A protein surface that mixes exposed hydrophobic groups with long, positively charged side chains poses a double problem, since a binder must cover the former without stranding the latter away from water. Ferrous iron transport protein A from Acidobacteriota presented such a site, with a loop bearing proline and phenylalanine set among arginine and lysine side chains.

The target sequence was: MNLYQARSLSLLRISLISGGWGVRRNLNQLGLHVGDEISVVRKAPFGGPLVVDTRGHRVAIGRRLAEKIGVEVLP

The starting antibody Fv was: VH: QVQLVQSGAEVKKPGSSVKVSCKASGGTFSIYTDSWVRQAPGQGLEWMGGITPTLGTTNYAQKFQGRVTITADESTSTAYMELSSLRSEDTAVYYCARVGYDTTNGRVDRDDLEDIWGQGTTVTVSS VL: QSALTQPASVSASPGQSITISCTGTSSNIGGYDYVSWYQQHPGKAPKLLIFDVSERPSGVSHRFSGSKSGNTASLTISGLQAEDEADYYCASQSDDDDVVFGTGTKVTVL

This is the structural model for those sequences.
């Protein structure tokens, strides 16, 4: 599933990044890589970016970018 | 606990600009989004955009791209929405709002939910 | 990106239940759980009733419930009361990151 589909109740691991070099560069600048453990820590009910935590670092990720981040739910 | 207080009503001529302020008092969240929604007389709600100051991100509705500028001053806890090249169709009540919830503990915390709206600012564009 | 479609008006007598529909597409309501509902009384700012399709904020009456099926979200008001007479809006997010509100539904209590 992609990050935009993920439930807020789950610890996630980034399993795949889809999209071109620009998408990968943007994610790298945000400090997000395949294998990283992340969690969704804030959502806006009528829209806005997801706020995710990666090792205590927080970043805002919009829908277009979140749809390109494949994730798996961790137990 | 957070209150959003907006600047007062404005009457503007076509082709001019308006800048509406939204001052927050209270609040405990370090990450928040100040959103702007307008409502023309007798019409529905229309999202214009928002800003998340601590993360440095701004989003604009495509309809308003190029005419709207949303900024924030964290030192005064104030967000601003500026709409340029005004037309009669821009006559509306403009709201700022904070609507969001925390999911840090892996659960939706309904007690940490923000649903806070300013009182609205009436902008009238007339010749 | 079209507005989400709602009926223009719905009416019922006190104590009855009503359901307000909100129809979008597979790219918003059908594909994701980012659906919220707002109540607006005349001259007032909107108030959040439902988020994430079916979640109620603290302080919102259990008479309000939300659901979705396919590309249509629904708000149900059970035990209709006079104070429920208001305008109701759904909202979701488009694939362009825009927030899209529904067209609005006026609820009249007979």
């Amino acid at each position: 599933m992609n990050l935009y589909q993920a439930r807020s109740l789950s610890l996630l691991r980034i399993s795949l990044i889809s999209g071109g070099w620009g998408v990968r560069r943007n994610l790298n600048q945000l400090g997000l890589h395949v294998g990283d453990e992340i969690s969704v820590v804030r959502k806006a009910p009528f829209g806005g970016p997801l706020v995710v935590d990666t090792r205590g670092h927080r970043v805002a990720i919009g829908r277009r970018l979140a749809e390109k981040i494949g994730v798996e739910v961790l137990p | 606990q957070v209150q959003l207080v907006q600047s007062g009503a404005e009457v503007k001529k076509p082709g001019s600009s308006v800048k509406v302020s939204c001052k927050a008092s209270g609040g405990t969240f370090s990450i928040y989004t100040d959103s702007w929604v307008r409502q023309a007389p007798g019409q529905g709600l229309e999202w214009m955009g928002g800003i998340t100051p601590t993360l440095g991100t701004t989003n604009y509705a495509q309809k308003f791209q190029g005419r709207v500028t949303i900024t924030a001053d964290e030192s005064t806890s104030t967000a601003y929405m500026e709409l340029s090249s005004l037309r009669s169709e821009d006559t509306a009540v403009y709201y700022c709002a904070r609507v969001g919830y925390d999911t840090t503990n892996g659960r939706v915390d309904r007690d940490d939910l923000e649903d806070i709206w300013g009182q609205g600012t009436t902008v009238t564009v007339s010749s | 990106q079209s507005a989400l479609t709602q009926p223009a008006s719905v009416s019922a007598s006190p104590g009855q239940s009503i359901t307000i529909s909100c129809t979008g597409t597979s790219s918003n309501i059908g594909g994701y759980d980012y659906v919220s509902w707002y109540q607006q009384h005349p001259g007032k700012a909107p108030k959040l009733l439902i988020f994430d399709v079916s979640e109620r904020p603290s302080g919102v009456s259990h008479r309000f419930s939300g659901s979705k099926s396919g590309n249509t979200a629904s708000l149900t008001i059970s035990g209709l009361q006079a104070e429920d007479e208001a305008d109701y809006y759904c909202a979701s997010q488009s694939d362009d990151d825009d927030v899209v509100f529904g067209t609005g539904t006026k609820v009249t209590v007979l």

All structures and outcomes described here were computational predictions, and none was tested experimentally. Residues were numbered sequentially along each chain, with H: and L: marking the binder's heavy and light chains and target residues left unprefixed. Each step made one or more replacements in the template, the best design up to that point.

In the starting model, Phe46 lay between the two variable domains, against H:Ser35, H:Trp47, H:Val99, H:Trp117, L:Tyr38 and L:Val99. The light-chain loops reached Tyr4, Gln5, Arg7, Lys43 and Arg63.

The H:Leu55Val variant showed poorer predicted binding and was set aside. The CDR-H2 leucine had only grazed Ala60, and the variant could not be placed reliably on the target, so the contacts did not explain the cost of the shorter side chain.

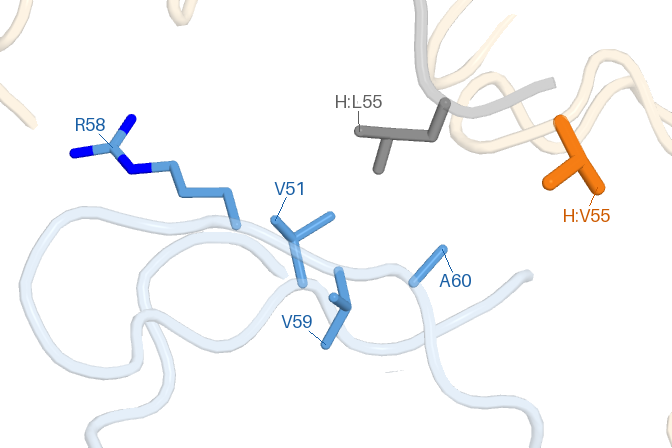
H:Leu55Val near Val51, Arg58, Val59 and Ala60, with the old side chain in gray, the new one in orange and target residues in blue. Dashes in these pictures mark polar contacts in a single prediction; the discussion ignores those that don't recur across predictions.

The L:Asn28Tyr variant was compared with the template, and its modelled binding was judged equivalent. Neither residue at this CDR-L1 position kept a steady contact with the target. Packing appeared elsewhere, from H:Tyr101 to Pro49 and from H:Val108 to Arg58 and Val59, but without clear benefit, and asparagine stayed.

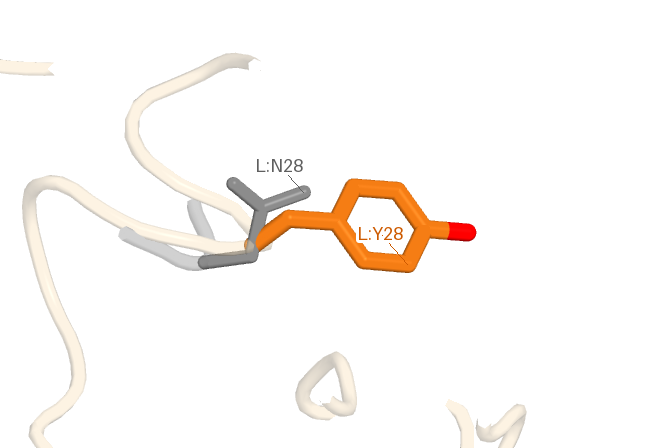
L:Asn28Tyr, with no target residue close enough to be drawn.

When H:Tyr101Arg/L:Ser36Asp was evaluated, it was predicted to bind more loosely than the template. H:Tyr101 in CDR-H3 had brushed Arg42 and Lys43, and L:Ser36 in CDR-L1 had brushed Pro45. The variant gave no dependable pose and was dropped. Repulsion between the new arginine and its basic neighbours was plausible, although the two effects could not be separated.

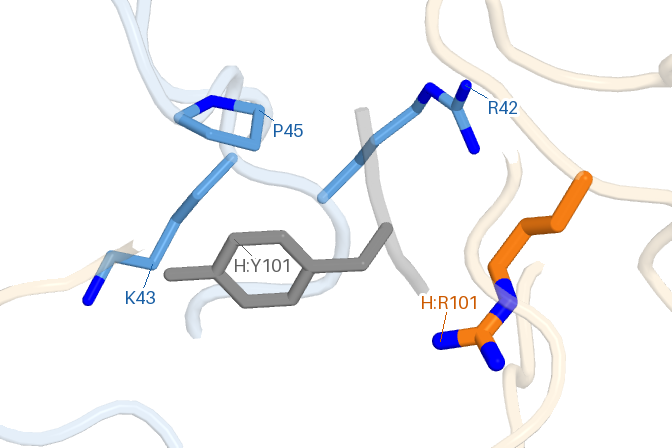
H:Tyr101Arg beside Arg42, Lys43 and Pro45.

The H:Tyr101Glu/L:Gln93Asp variant showed better predicted binding and became the template. H:Glu101 exchanged the tyrosine's marginal contacts for a salt bridge with Arg42. In CDR-L3, L:Asp93 retained the glutamine's hydrogen bond to Tyr4, adding a salt bridge with Lys43 and a hydrogen bond to the Gly47 backbone. Charge complementarity probably helped, but this step isolated neither carboxylate.

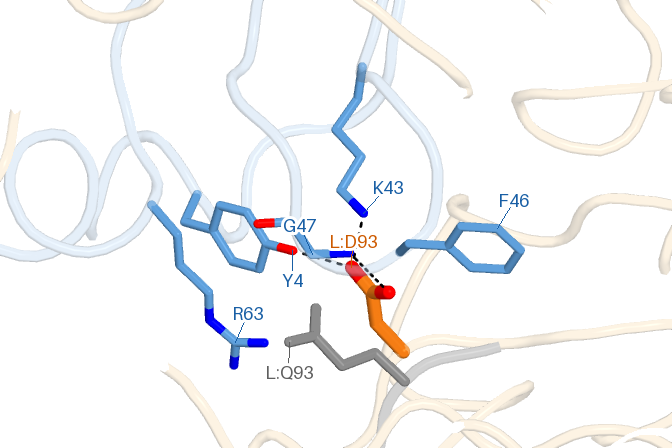
L:Gln93Asp among Tyr4, Lys43, Phe46, Gly47 and Arg63.

Set against this template, H:Val108Leu was judged worse in computed binding and was not kept. The CDR-H3 valine had lightly touched Arg42, Val51 and Arg58, whereas the leucine variant had no well-defined placement. A compact, β-branched residue may have suited the loop better.

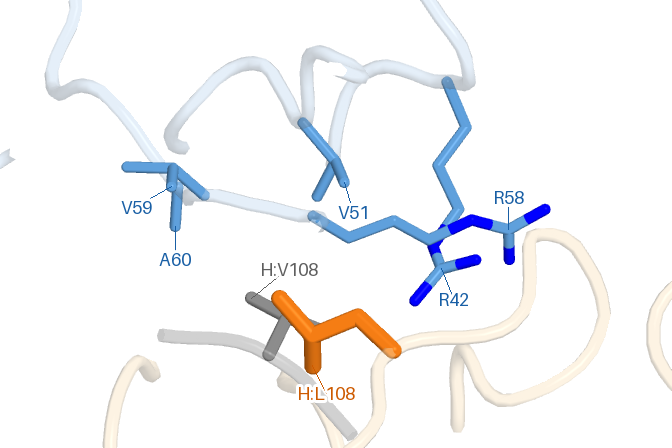
H:Val108Leu near Arg42, Val51, Arg58, Val59 and Ala60.

Evaluation of H:Asp112Leu predicted a far looser binder, and the template stood. The CDR-H3 aspartate had made only glancing contact with Arg42, too little to explain the loss, and the variant's binding mode was uncertain. The carboxylate may have supported the loop's shape or offset nearby positive charge.

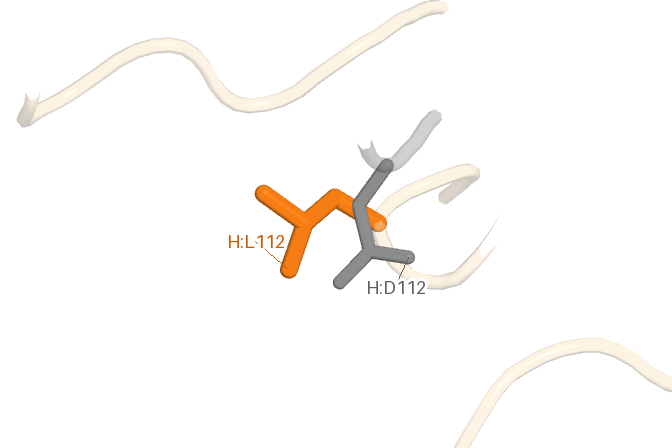
H:Asp112Leu, with no target residue within drawing distance.

The H:Arg110Asp variant showed poorer modelled binding and was discarded. This CDR-H3 arginine had hydrogen-bonded to Arg42 through its own backbone. Aspartate could in principle have done the same, yet no reliable complex emerged, suggesting that added negative charge did not help at every position.

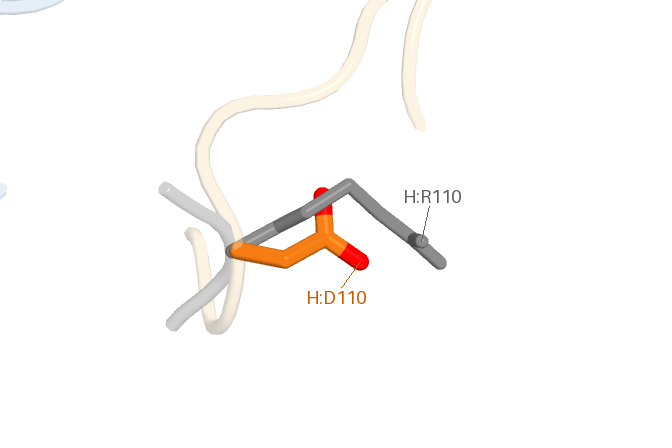
H:Arg110Asp, with no target residue near enough to appear.

The H:Leu113Arg variant was weighed against the template, and its predicted binding was judged far worse. The CDR-H3 leucine had rested against Arg42 and Pro45, while arginine left the pose unresolved. A positive charge probably fitted badly between another arginine and a nonpolar ring, and the replacement was rejected.

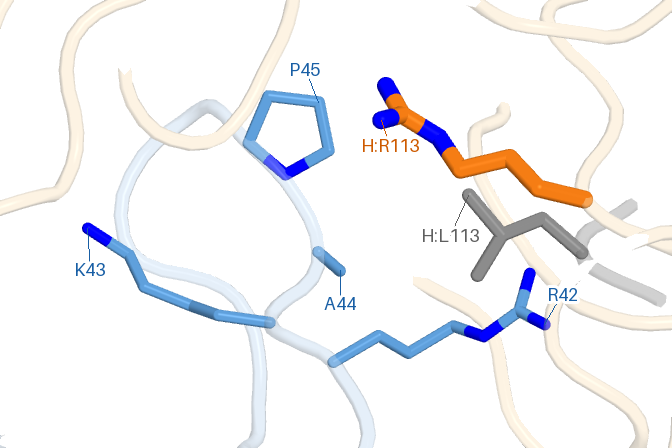
H:Leu113Arg beside Arg42, Lys43, Ala44 and Pro45.

With L:Tyr32Phe, the Fv was expected to bind more loosely, so tyrosine remained. This CDR-L1 residue had packed against Tyr4, and the variant could not be positioned with confidence. Only a hydroxyl had been removed, which implied a role for that group that the contacts did not reveal.

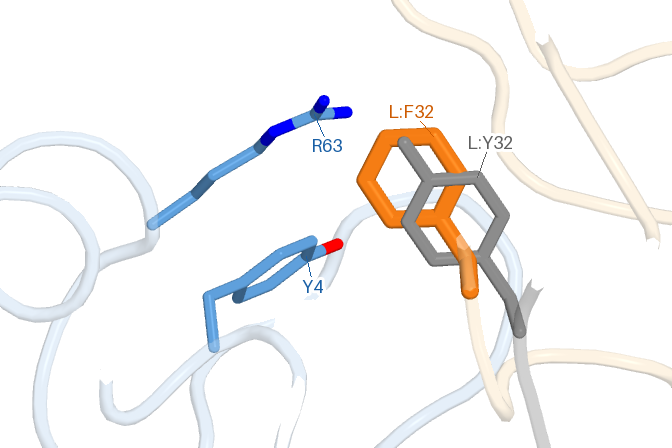
L:Tyr32Phe near Tyr4 and Arg63.

The L:Tyr34Pro variant showed far better predicted binding and became the template. The CDR-L1 tyrosine had lain against Tyr4 and Lys43 and hydrogen-bonded to the Ala6 backbone, whereas proline kept only the Lys43 contact. Around it, the L:Tyr32 backbone gained a hydrogen bond to Lys43, L:Asp33 formed a salt bridge with Arg63, and L:Asp93 met Pro45. H:Trp117 lost contact with Phe46, and L:Asp93 lost its bond to Tyr4. The smaller, more rigid residue may have let the light-chain loops settle more favourably.

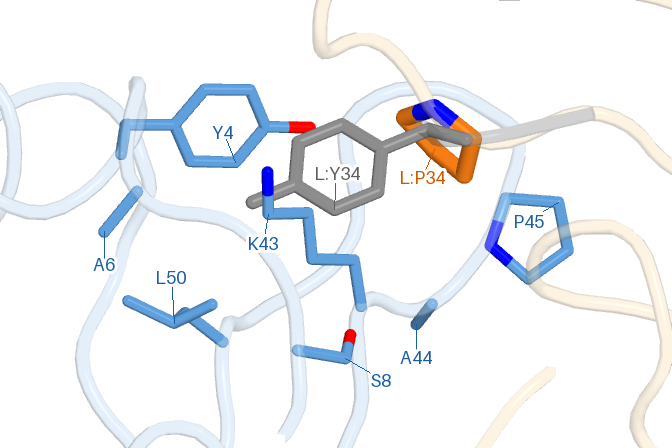
L:Tyr34Pro among Tyr4, Ala6, Lys43, Ala44 and Pro45.

Compared with that template, H:Ile31Phe was judged equivalent in modelled binding and was not adopted. The CDR-H1 isoleucine had covered Pro49 and Ala60, and phenylalanine extended this to Ile61 and Gly62. H:Val108 also reached Val59, and the H:Asp111 backbone hydrogen-bonded to Arg42. Wider contact alone was evidently insufficient.

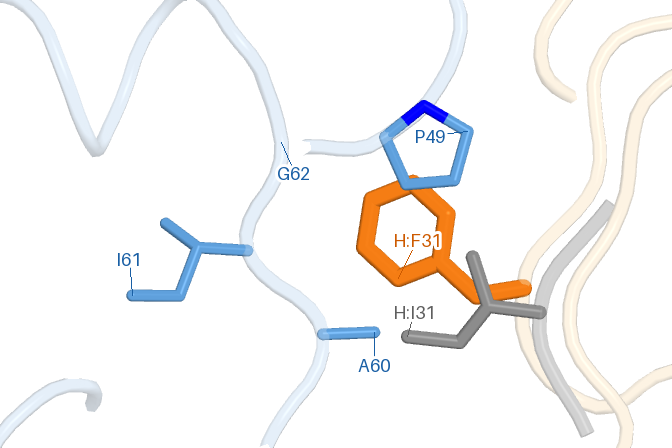
H:Ile31Phe beside Pro49, Ala60, Ile61 and Gly62.

The next step evaluated L:Pro34Tyr/L:Asp93Gln, which restored both starting residues and gave a far looser predicted binder. Tyrosine touched Tyr4, Lys43 and Ala44, and H:Trp117 regained Phe46, but the bonds from L:Tyr32 to Lys43 and from L:Asp33 to Arg63 disappeared. Glutamine met Tyr4 and kept the Gly47 hydrogen bond, while lacking the aspartate's contacts with Pro45 and Phe46. Either replacement could have contributed, and neither was retained.

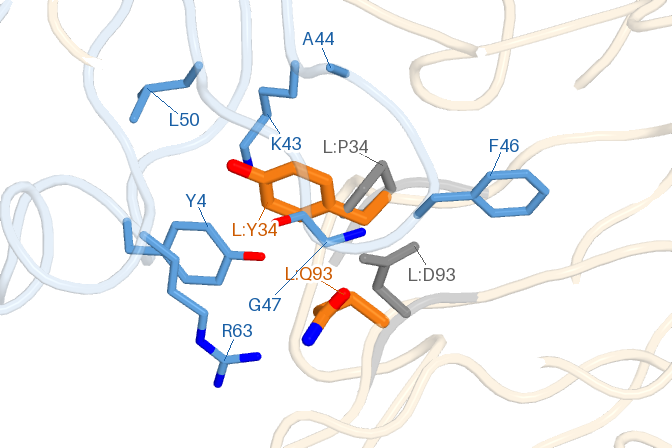
L:Pro34Tyr/L:Asp93Gln near Tyr4, Lys43, Ala44, Phe46, Gly47 and Arg63.

The L:Tyr32Asn variant showed essentially unchanged predicted binding, leaving the template as it was. Where tyrosine had leaned on Gln5, asparagine hydrogen-bonded to that residue's backbone and touched Ala6 and Arg7. The main-chain bond to Lys43 survived. Together with the phenylalanine result, this suggested that polarity mattered more than the ring, although the two steps used different templates.

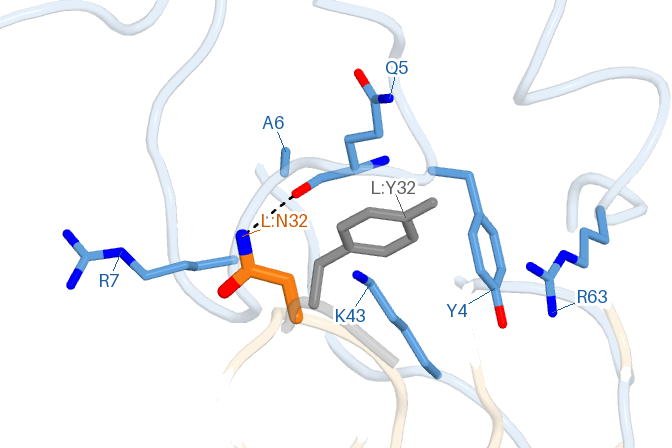
L:Tyr32Asn among Tyr4, Gln5, Ala6, Arg7, Lys43 and Arg63.

The H:Leu113Phe variant was assessed against the template, and its computed binding was judged better, so it was carried forward. Leucine by then only skimmed Ala44 and Pro45, whereas phenylalanine packed against both. Fuller coverage of this nonpolar patch apparently outweighed a lost hydrogen bond from the L:Ser94 backbone to Arg63, a reading consistent with the poor result for arginine here.

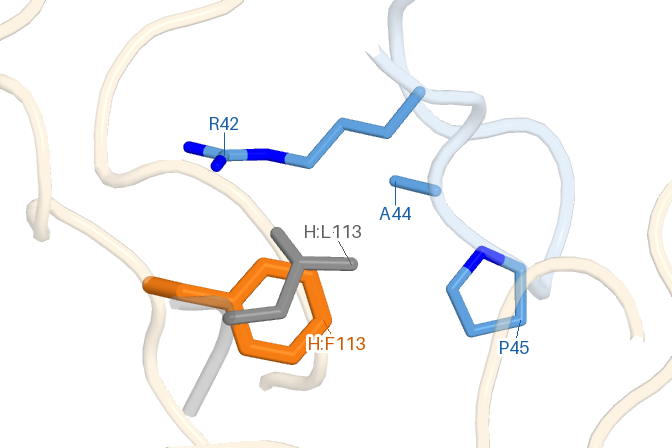
H:Leu113Phe beside Arg42, Ala44 and Pro45.

Evaluated alone, L:Asp93Gln was predicted to bind far more loosely than the template and was rejected. Aspartate had packed against Pro45 and Phe46 and hydrogen-bonded to the backbones of Phe46 and Gly47. Glutamine preserved only the Gly47 bond, and H:Glu101 lost contact with Pro49. This isolated the aspartate's importance in that template, probably as a short acceptor suited to the target loop's backbone NH groups.

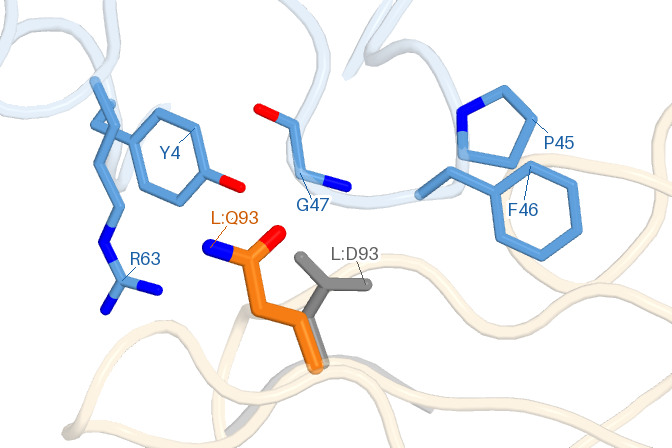
L:Asp93Gln among Tyr4, Pro45, Phe46, Gly47 and Arg63.

The best design overall carried H:Tyr101Glu/H:Leu113Phe/L:Tyr34Pro/L:Gln93Asp. It was predicted to bind far better than the starting Fv, and its interface was modelled with confidence.

Its sequence was: VH: QVQLVQSGAEVKKPGSSVKVSCKASGGTFSIYTDSWVRQAPGQGLEWMGGITPTLGTTNYAQKFQGRVTITADESTSTAYMELSSLRSEDTAVYYCARVGEDTTNGRVDRDDFEDIWGQGTTVTVSS VL: QSALTQPASVSASPGQSITISCTGTSSNIGGYDPVSWYQQHPGKAPKLLIFDVSERPSGVSHRFSGSKSGNTASLTISGLQAEDEADYYCASDSDDDDVVFGTGTKVTVL

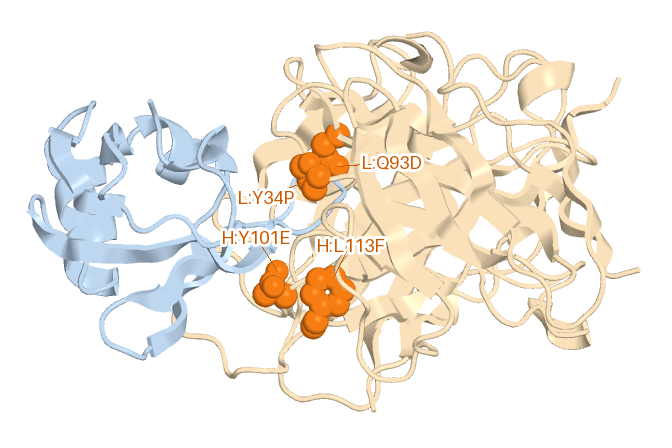
The whole final complex, with the target in pale blue, the binder in pale orange and side chains differing from the start as orange spheres.

Taken together, the predictions favoured a binder that enclosed the loop from Ala44 to Gly47 while satisfying its backbone. H:Ser35, H:Val99, L:Tyr38, L:Val99 and L:Phe101 surrounded Phe46, an aromatic ring at H:113 covered Ala44 and Pro45, and a short carboxylate at L:93 accepted the loop's hydrogen bonds. Proline was strongly preferred to tyrosine at L:34, and a polar group appeared useful at L:32. Around this core, H:Glu101, L:Asp33 and L:Asp97 paired with Arg42, Arg63 and Arg64, respectively, while H:Gly106 and H:Val108 bonded backbone to backbone with Ala60 and Arg58.

The predictions disfavoured arginine at H:113, and possibly at H:101, as well as loss of the aspartate at L:93 or H:112. They also argued for leaving H:Leu55, H:Val108 and H:Arg110 intact, and gave no reward for aromatic bulk at L:28 or H:31. What they favoured was acidic groups placed at specific partners and hydrophobic surface concentrated on the target's exposed loop.